# Swaps in a minibinder against a thioredoxin-like protein

The target is a thioredoxin-like fold domain-containing protein from Alphaproteobacteria.

Target sequence: MGAPRPAGAATEVTPEPAPAVELIVLEARGCPMCQLFRDEIAPLYRASARARQAPLRFVDIAHTDIDTLGLAAPVEVIPTVIVMRDGVEIDRLVGYTGPEIFMRAVRLMLGESP

Starting minibinder: SREELEREFEENLREMVREMRRAGFSREDIRKAIAARTGVDFAAFAGPFLNPFYLMRRAGLSREEVRAVRRILREDDIPLFPEGALEAMR

Structure prediction before any mutation:
Amino acid sequence: MGAPRPAGAATEVTPEPAPAVELIVLEARGCPMCQLFRDEIAPLYRASARARQAPLRFVDIAHTDIDTLGLAAPVEVIPTVIVMRDGVEIDRLVGYTGPEIFMRAVRLMLGESP
Amino acid sequence: SREELEREFEENLREMVREMRRAGFSREDIRKAIAARTGVDFAAFAGPFLNPFYLMRRAGLSREEVRAVRRILREDDIPLFPEGALEAMR
């Protein structure tokens, strides 16, 4: 009881909408600070309740022309985390900050999570 | 014209890569050669790591020339950053 909302009445065709908010991590293979982000921050963030409402999505700048993403400003530093709401950049966190500063910054940008 | 210069840039870069592959150069050697042609150190470091495609634009490459570099790196699976870049920071 109290099961997930689709439990007893799953439809045959259920569209999977893109999340309203996502954190786009701009990175490149072999970038040391990008590796530290994946090693130190990503697991911590993904374990948090906030990750369900604002999941991380990694975008490799060597494989995607990020000029196509409609970003608010050039990306001078990697990693850079773009906070996207409904396809629009509303904030960003530039560079590797370590896990404590990252989690605090996201809390401030997205509001308090229970 | 500018379009002609952009096409020549891409063709010259592709020819260099083809010649280096035929001669047995590693992907790392090819990455270094590509970086030299752009005038940009792909592993530029000033505290944070800098985006090489941004630096190429600041160095005067057009958007199309940067796109050509991206295509060529991707086609040959050549990474932007050298192996061991994290070790070099230590």
């Amino acid at each position: 009881m109290g099961a997930p909302r689709p439990a007893g009445a799953a439809t045959e065709v259920t569209p999977e909408p893109a999340p309203a908010v996502e954190l786009i991590v701009l990175e490149a293979r072999g970038c040391p600070m990008c590796q530290l982000f994946r090693d130190e921050i990503a697991p911590l963030y993904r374990a948090s309740a906030r990750a369900r409402q604002a999941p991380l999505r990694f975008v490799d700048i060597a494989h995607t022309d990020i000029d196509t993403l409609g970003l608010a400003a050039p990306v001078e530093v990697i990693p850079t985390v773009i906070v996207m709401r409904d396809g629009v950049e509303i904030d960003r966190l530039v560079g590797y900050t370590g896990p404590e500063i990252f989690m605090r910054a996201v809390r401030l940008m997205l509001g308090e999570s229970p | 014209s500018r379009e002609e210069l952009e096409r020549e840039f891409e063709e010259n870069l592709r020819e260099m890569v083809r010649e280096m592959r035929r001669a047995g150069f590693s992907r790392e050697d090819i990455r270094k050669a590509i970086a030299a042609r752009t005038g940009v150190d792909f592993a530029a470091f000033a505290g944070p790591f800098l985006n090489p495609f941004y630096l190429m634009r600041r160095a005067g490459l057009s958007r199309e020339e940067v796109r050509a570099v991206r295509r060529i790196l991707r086609e040959d699976d050549i990474p932007l950053f050298p192996e061991g870049a994290l070790e070099a920071m230590r």

All structures and binding effects here come from computation, not measurement.

## The central loop and its flanking helices

Trial 1 is R27E+Y54H, and binding to the target probably improves. Binder position 27, in helix 2, has no steady target contact either way. In helix 3, Tyr54 rested against target Pro74 and hydrogen-bonded to Glu76, whereas His54 lies against target Val75 and Glu76 without that bond. Binder Phe49 takes over target Val77 from binder Pro48, which gains a backbone hydrogen bond to target Met33. Neither swap can be credited alone, and both carry forward.

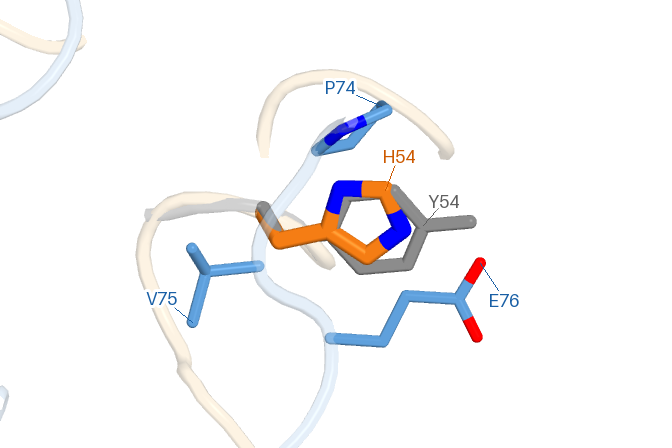
Y54H beside target Pro74, Val75 and Glu76, with the old side chain gray, the new one orange and target residues blue. The close-ups each come from a single predicted structure, whose polar contacts are dashed; a bond that most other predictions lack is treated as absent in the text.

Trial 2 is A46Q+D76H, and we'd expect stronger binding than the running best's. These positions, in helices 2 and 4, hold no steady target contact before or after. Binder Leu80 settles against target Ala62, while binder Pro48 loses its new hydrogen bond. The contacts offer no clear explanation. Both swaps stay.

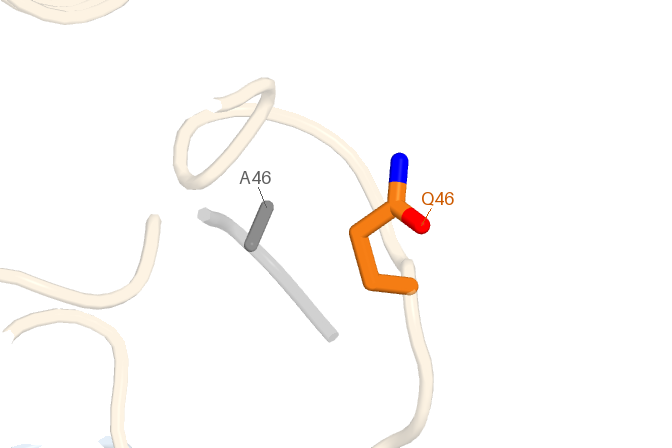
A46Q, with the old binder laid onto the new pose and no target residue near enough to draw.

In trial 3, A23E+I34S+R37M shows better predicted binding. None of these positions in helices 1 and 2 engages the target, so the effect is presumably indirect. Binder Phe49 gains contact with target Cys31 and Pro32, while binder Pro48 leaves target Pro32 and binder His54 leaves target Val75. All three swaps join the running best.

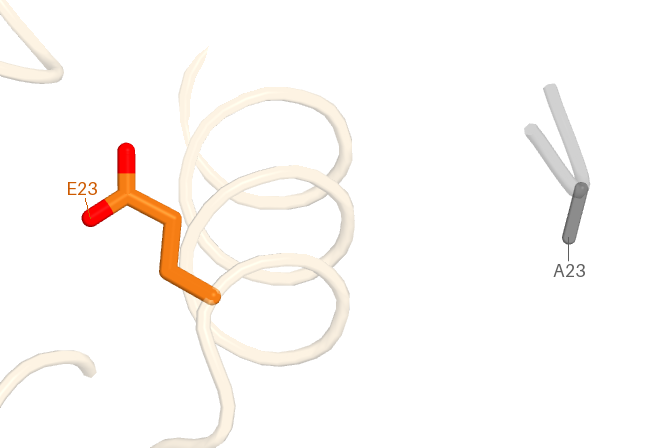
A23E, with the old binder overlaid on the new pose and no target residue in range.

In trial 4, the modeled complex suggests that P48R tightens binding. The loop proline lay against target Val77, which the arginine only grazes, so contacts do not account for the gain. Removing proline's ring may let the backbone relax. The swap is kept.

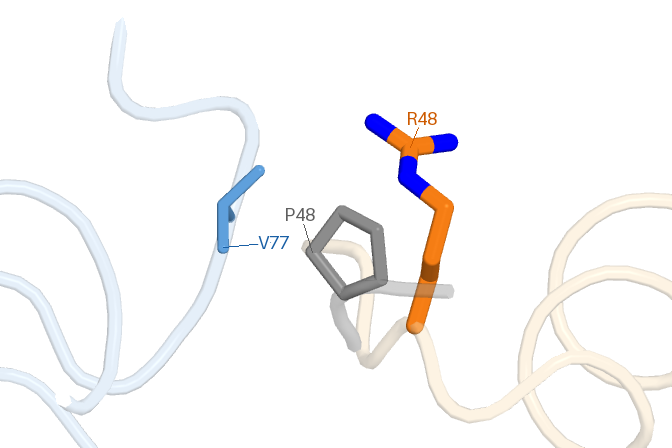
P48R beside target Val77.

## Around the target's Cys31 and Ile78

Trial 5 is F49Q, and binding probably deteriorates sharply. Binder Phe49 sits against target Cys31, Pro32 and Met33 and pairs its backbone with target Ile78. Glutamine preserves all this, and binder Gly47 even gains a backbone hydrogen bond to target Tyr96. The likely problem is chemical: a polar amide is a poor substitute for an aromatic ring on this nonpolar patch. Phe49 stays.

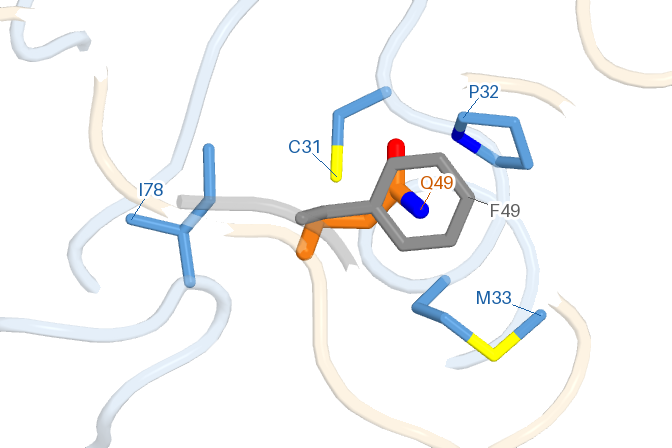
F49Q among target Cys31, Pro32, Met33 and Ile78.

Trial 6 is F81Q+L86I, and we'd expect weaker binding than the running best's. Binder Phe81, in the loop before helix 5, covers target Ala28, Gly30, Cys31 and Ile78, of which glutamine retains only Gly30. Binder Ile86 keeps leucine's partners. Lost aromatic packing is the likelier cause, though the swaps are not separated. Both are dropped.

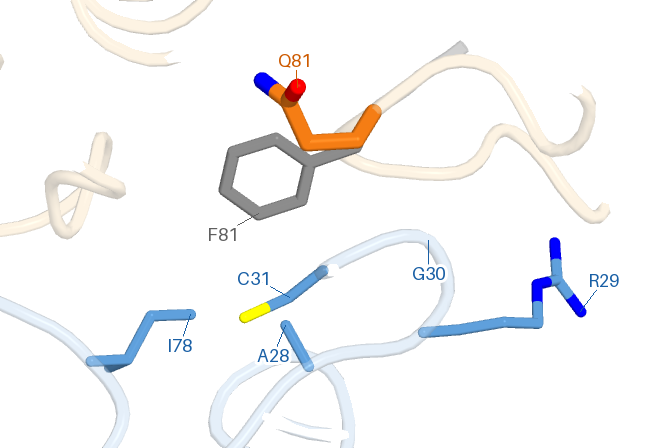
F81Q with target Ala28, Arg29, Gly30, Cys31 and Ile78.

## Near the target's His63, Asp67 and Glu76

In trial 7, R74K shows essentially unchanged predicted binding. Either side chain leans from binder helix 4 onto target His63, suggesting that this contact does not need arginine's guanidinium group. The running best keeps Arg74.

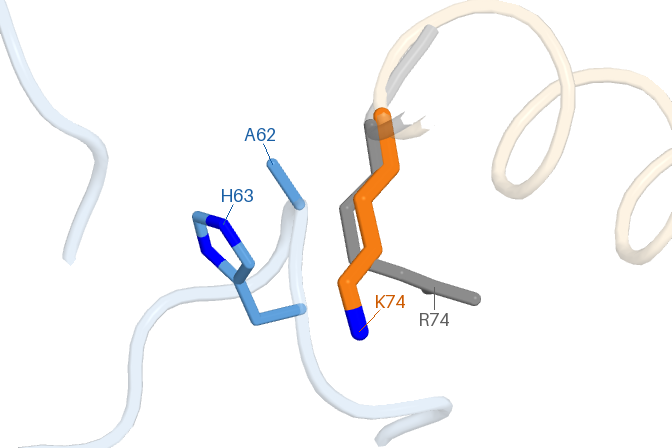
R74K beside target Ala62 and His63.

In trial 8, the modeled complex suggests that L50H loosens binding. Leu50, in the binder's central loop, only brushes target Glu76 and Val77, whereas histidine hydrogen-bonds to the Glu76 backbone. The contacts leave the loss unexplained, though the new bond may not repay the cost of stripping water from histidine. Leu50 stays.

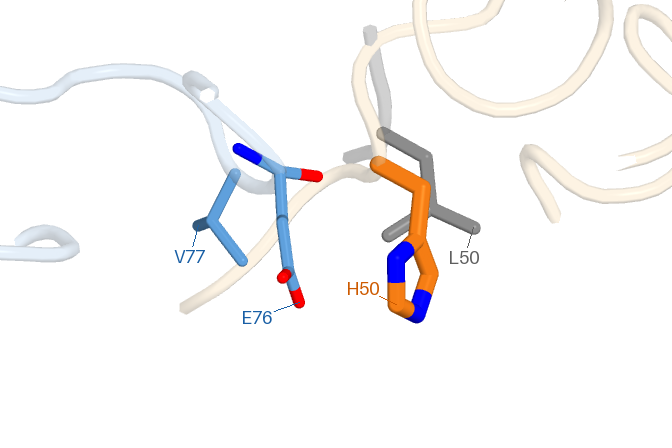
L50H beside target Glu76 and Val77.

Trial 9 is R63Q, and binding probably stays about the same. The salt bridge from binder helix 4 to target Asp67 becomes a hydrogen bond, so a neutral donor seems sufficient if it reaches the carboxylate. The swap is not adopted.

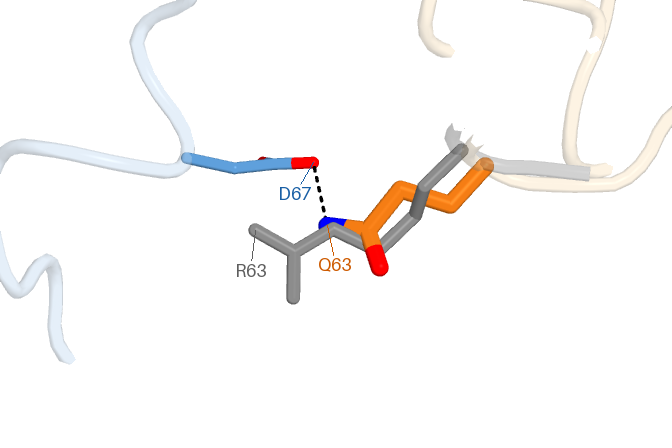
R63Q facing target Asp67.

Trial 10 is R63N+E83H, and we'd expect far weaker binding than the running best's. Asparagine, shorter than glutamine, makes no steady contact with target Asp67. In helix 5, His83 loses glutamate's faint touch on target Arg29, and binder Arg67 also loses its salt bridge to target Asp65. Loosening the hold on both aspartates may explain the drop, but E83H could contribute. Neither swap is kept.

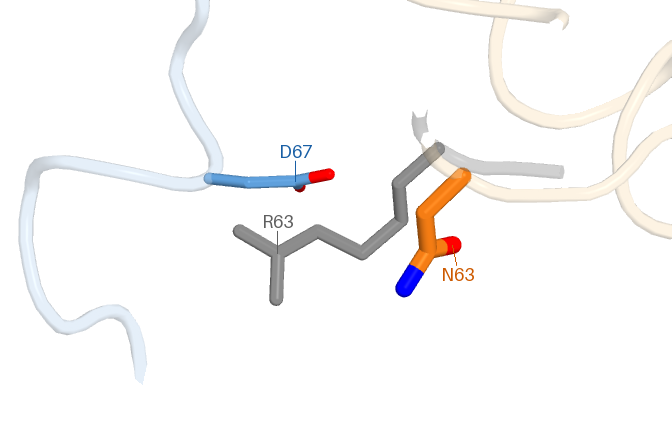
R63N with target Asp67.

## Helix 2 and the contact faces of helices 4 and 5

In trial 11, G39E shows better predicted binding. This helix 2 position has no steady target contact with either residue, but binder Met89 gains packing against target Leu36. Glutamate favors helices more than glycine does, so it may steady the fold. The swap enters the running best.

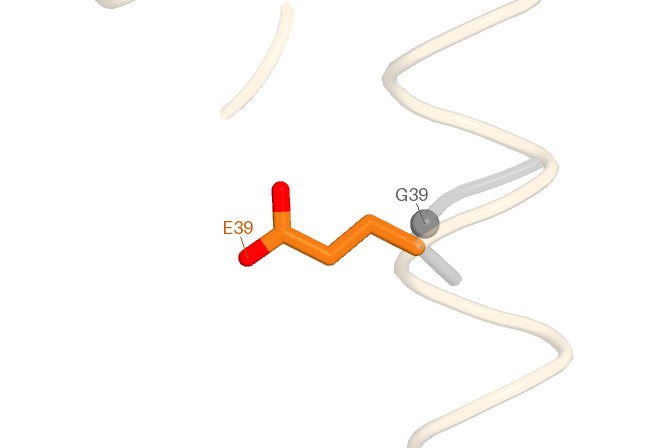
G39E, with no target residue close enough to draw.

In trial 12, the modeled complex suggests that R70E+R74A loosens binding. Binder Arg70 hydrogen-bonds to the target's Ile61 backbone, lies along its Ala62 and Thr64, and forms a salt bridge with its Asp65. Glutamate keeps only the Ala62 contact and brings negative charge toward an acidic patch, while binder Ala74 scarcely reaches target His63. Losing the Arg70 network is the plausible cause, though it is not isolated. Both swaps are discarded.

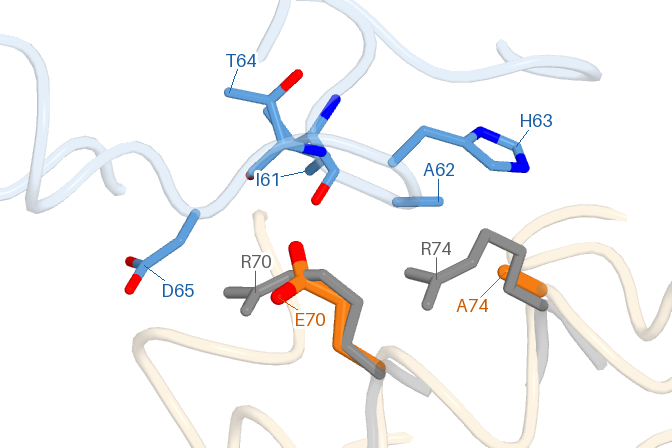
R70E+R74A along target Ile61, Ala62, His63, Thr64 and Asp65.

Trial 13 is L86E, and binding probably persists unchanged. Leucine in helix 5 touches target Gly30, Pro32 and Gln35, whereas glutamate holds none of them. Binder Asp77 also loses its salt bridge to target Arg29, while binder Arg63 gains one to target Asp65. The lost contacts may be minor, or offset by the gain. Leu86 stays.

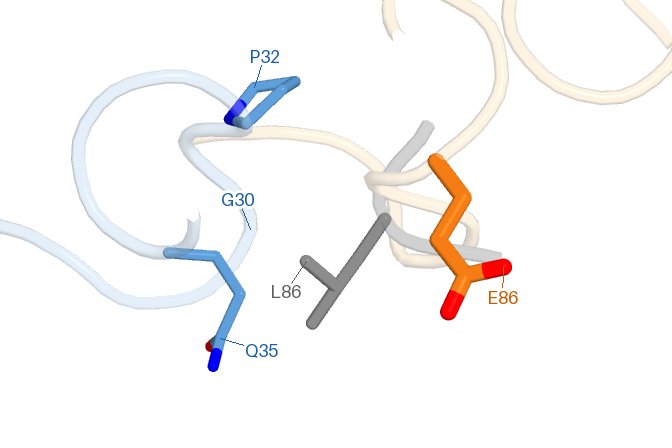
L86E near target Gly30, Pro32 and Gln35.

Trial 14 is R67I+R74E, and we'd expect binding on par with the running best's. Binder Ile67 touches target Asp65 without arginine's salt bridge, and binder Glu74 still rests on target His63 despite its reversed charge. Among several nearby shifts, binder Arg63 picks up target Asp65, which may compensate. Neither swap carries forward.

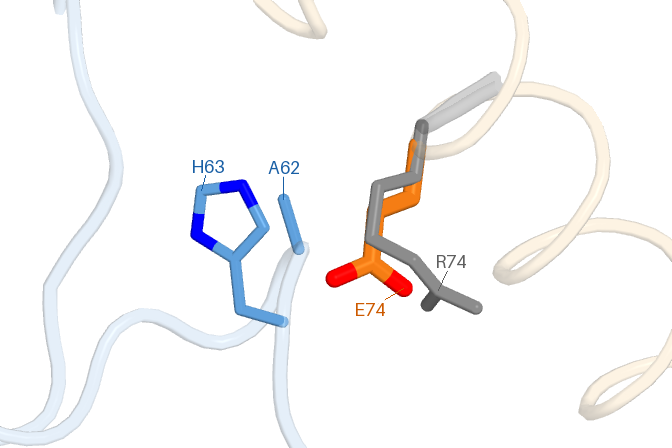
R74E beside target Ala62 and His63.

## Along the target's Ile61 and Glu76 loops

In trial 15, H54Y shows about the same predicted binding. The restored tyrosine keeps histidine's contacts with target Pro74 and Glu76 and adds Val75. Either ring appears to serve in this background, and the running best retains His54.

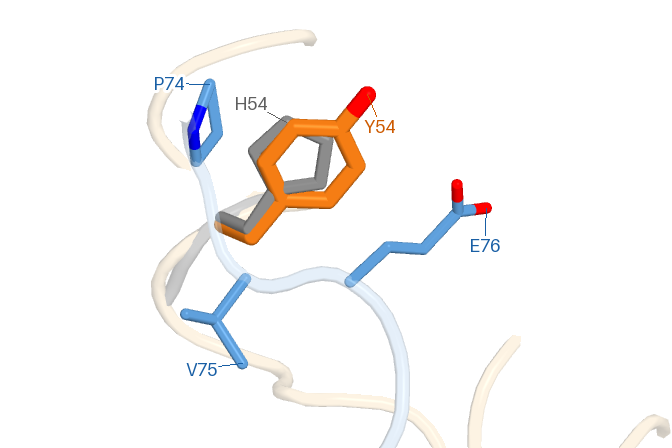
H54Y against target Pro74, Val75 and Glu76.

In trial 16, the modeled complex suggests that R70T+M89V loosens binding. Binder Thr70 reaches only target Ala62, while binder Val89 preserves methionine's contacts with target Pro32 and Leu36. Neutral and acidic replacements at position 70 now both accompany a loss, which points to arginine's reach and bonding, although each came with another swap. The pair is dropped.

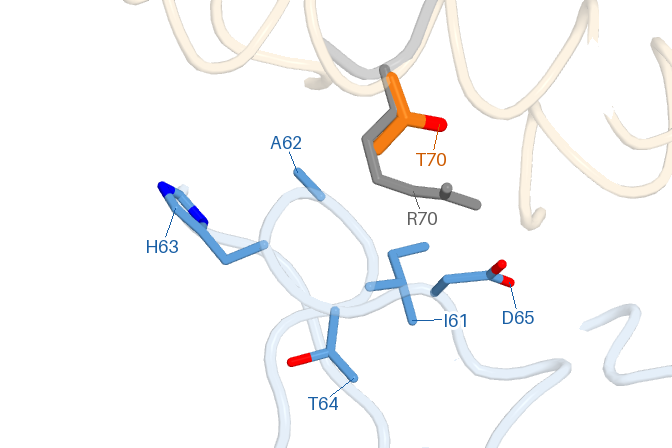
R70T along target Ile61, Ala62, His63, Thr64 and Asp65.

Trial 17 is N51F+A85H, and binding probably deteriorates greatly. In the central loop, phenylalanine keeps the backbone pairing with target Glu76 and adds nonpolar contact, but loses asparagine's hydrogen bond to the target's Val75 backbone. Binder Phe53 comes away from target Ile61 and Ala62, and binder Arg57 from target Asp67. Binder His85 touches target Pro32 as alanine did. The bulky ring may displace helix 3, though A85H could share the blame. Neither swap stays.

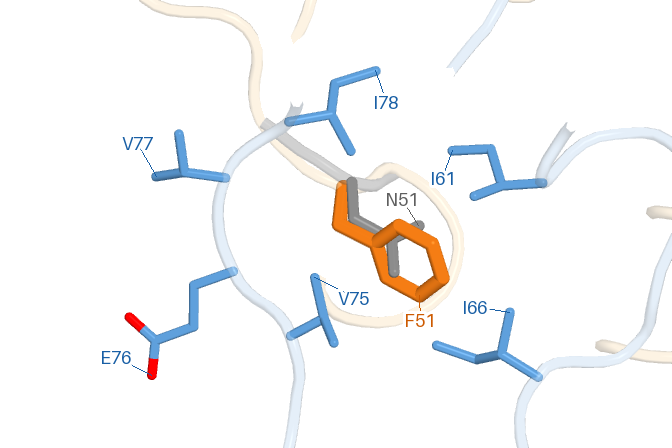
N51F among target Ile61, Ile66, Val75, Glu76, Val77 and Ile78.

Trial 18 is R67M+R74T, and we'd expect binding to match the running best's. Binder Met67 gives up the salt bridge and only skims target Asp65, while binder Thr74 maintains contact with target His63. Binder Asp77 parts from target Arg29, and binder Arg63 again pairs with target Asp65, possibly covering the loss. The swaps are not adopted.

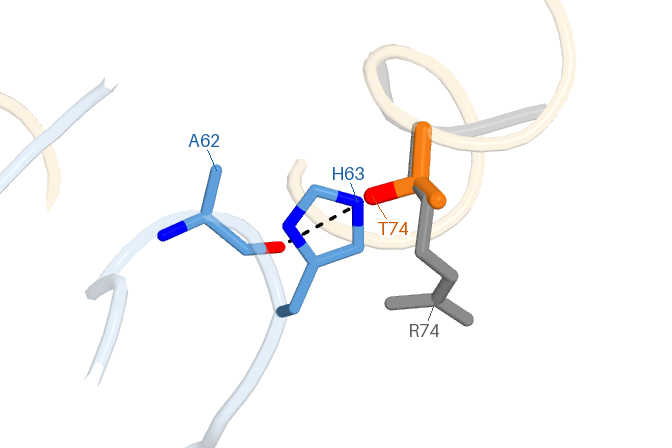
R74T beside target Ala62 and His63.

## The whole interface

The overall best is the design from trial 11, carrying A23E+R27E+I34S+R37M+G39E+A46Q+P48R+Y54H+D76H. It is predicted to bind far better than the start, and its interface is modeled with confidence.

Final minibinder: SREELEREFEENLREMVREMRREGFSEEDIRKASAAMTEVDFAAFQGRFLNPFHLMRRAGLSREEVRAVRRILREHDIPLFPEGALEAMR

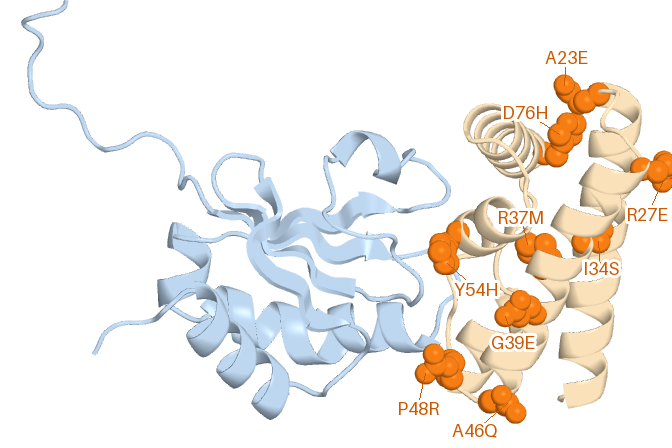
The final complex, with the target pale blue, the binder pale orange and side chains that differ from the start as orange spheres.

The predictions favor aromatic side chains on the nonpolar patch around target Cys31, Pro32 and Ile78: binder Phe49 most clearly, and probably Phe81. Paired swaps also suggest a preference for a small hydrogen-bonding residue at binder position 51, against the target's Val75 backbone, and for arginine at 70, spanning target Ile61 to Asp65. Binder position 63 appears to need a donor long enough to reach target Asp67, such as arginine or glutamine.

Binder positions 54, 67, 74 and 86 tolerate change. The predicted gains come largely with swaps outside the direct contacts, including arginine for proline at 48 and glutamate for glycine at 39. The predictions argue against glutamine in place of the key phenylalanines, histidine at 50 and, less certainly, bulk at 51 or short side chains at 63 and 70.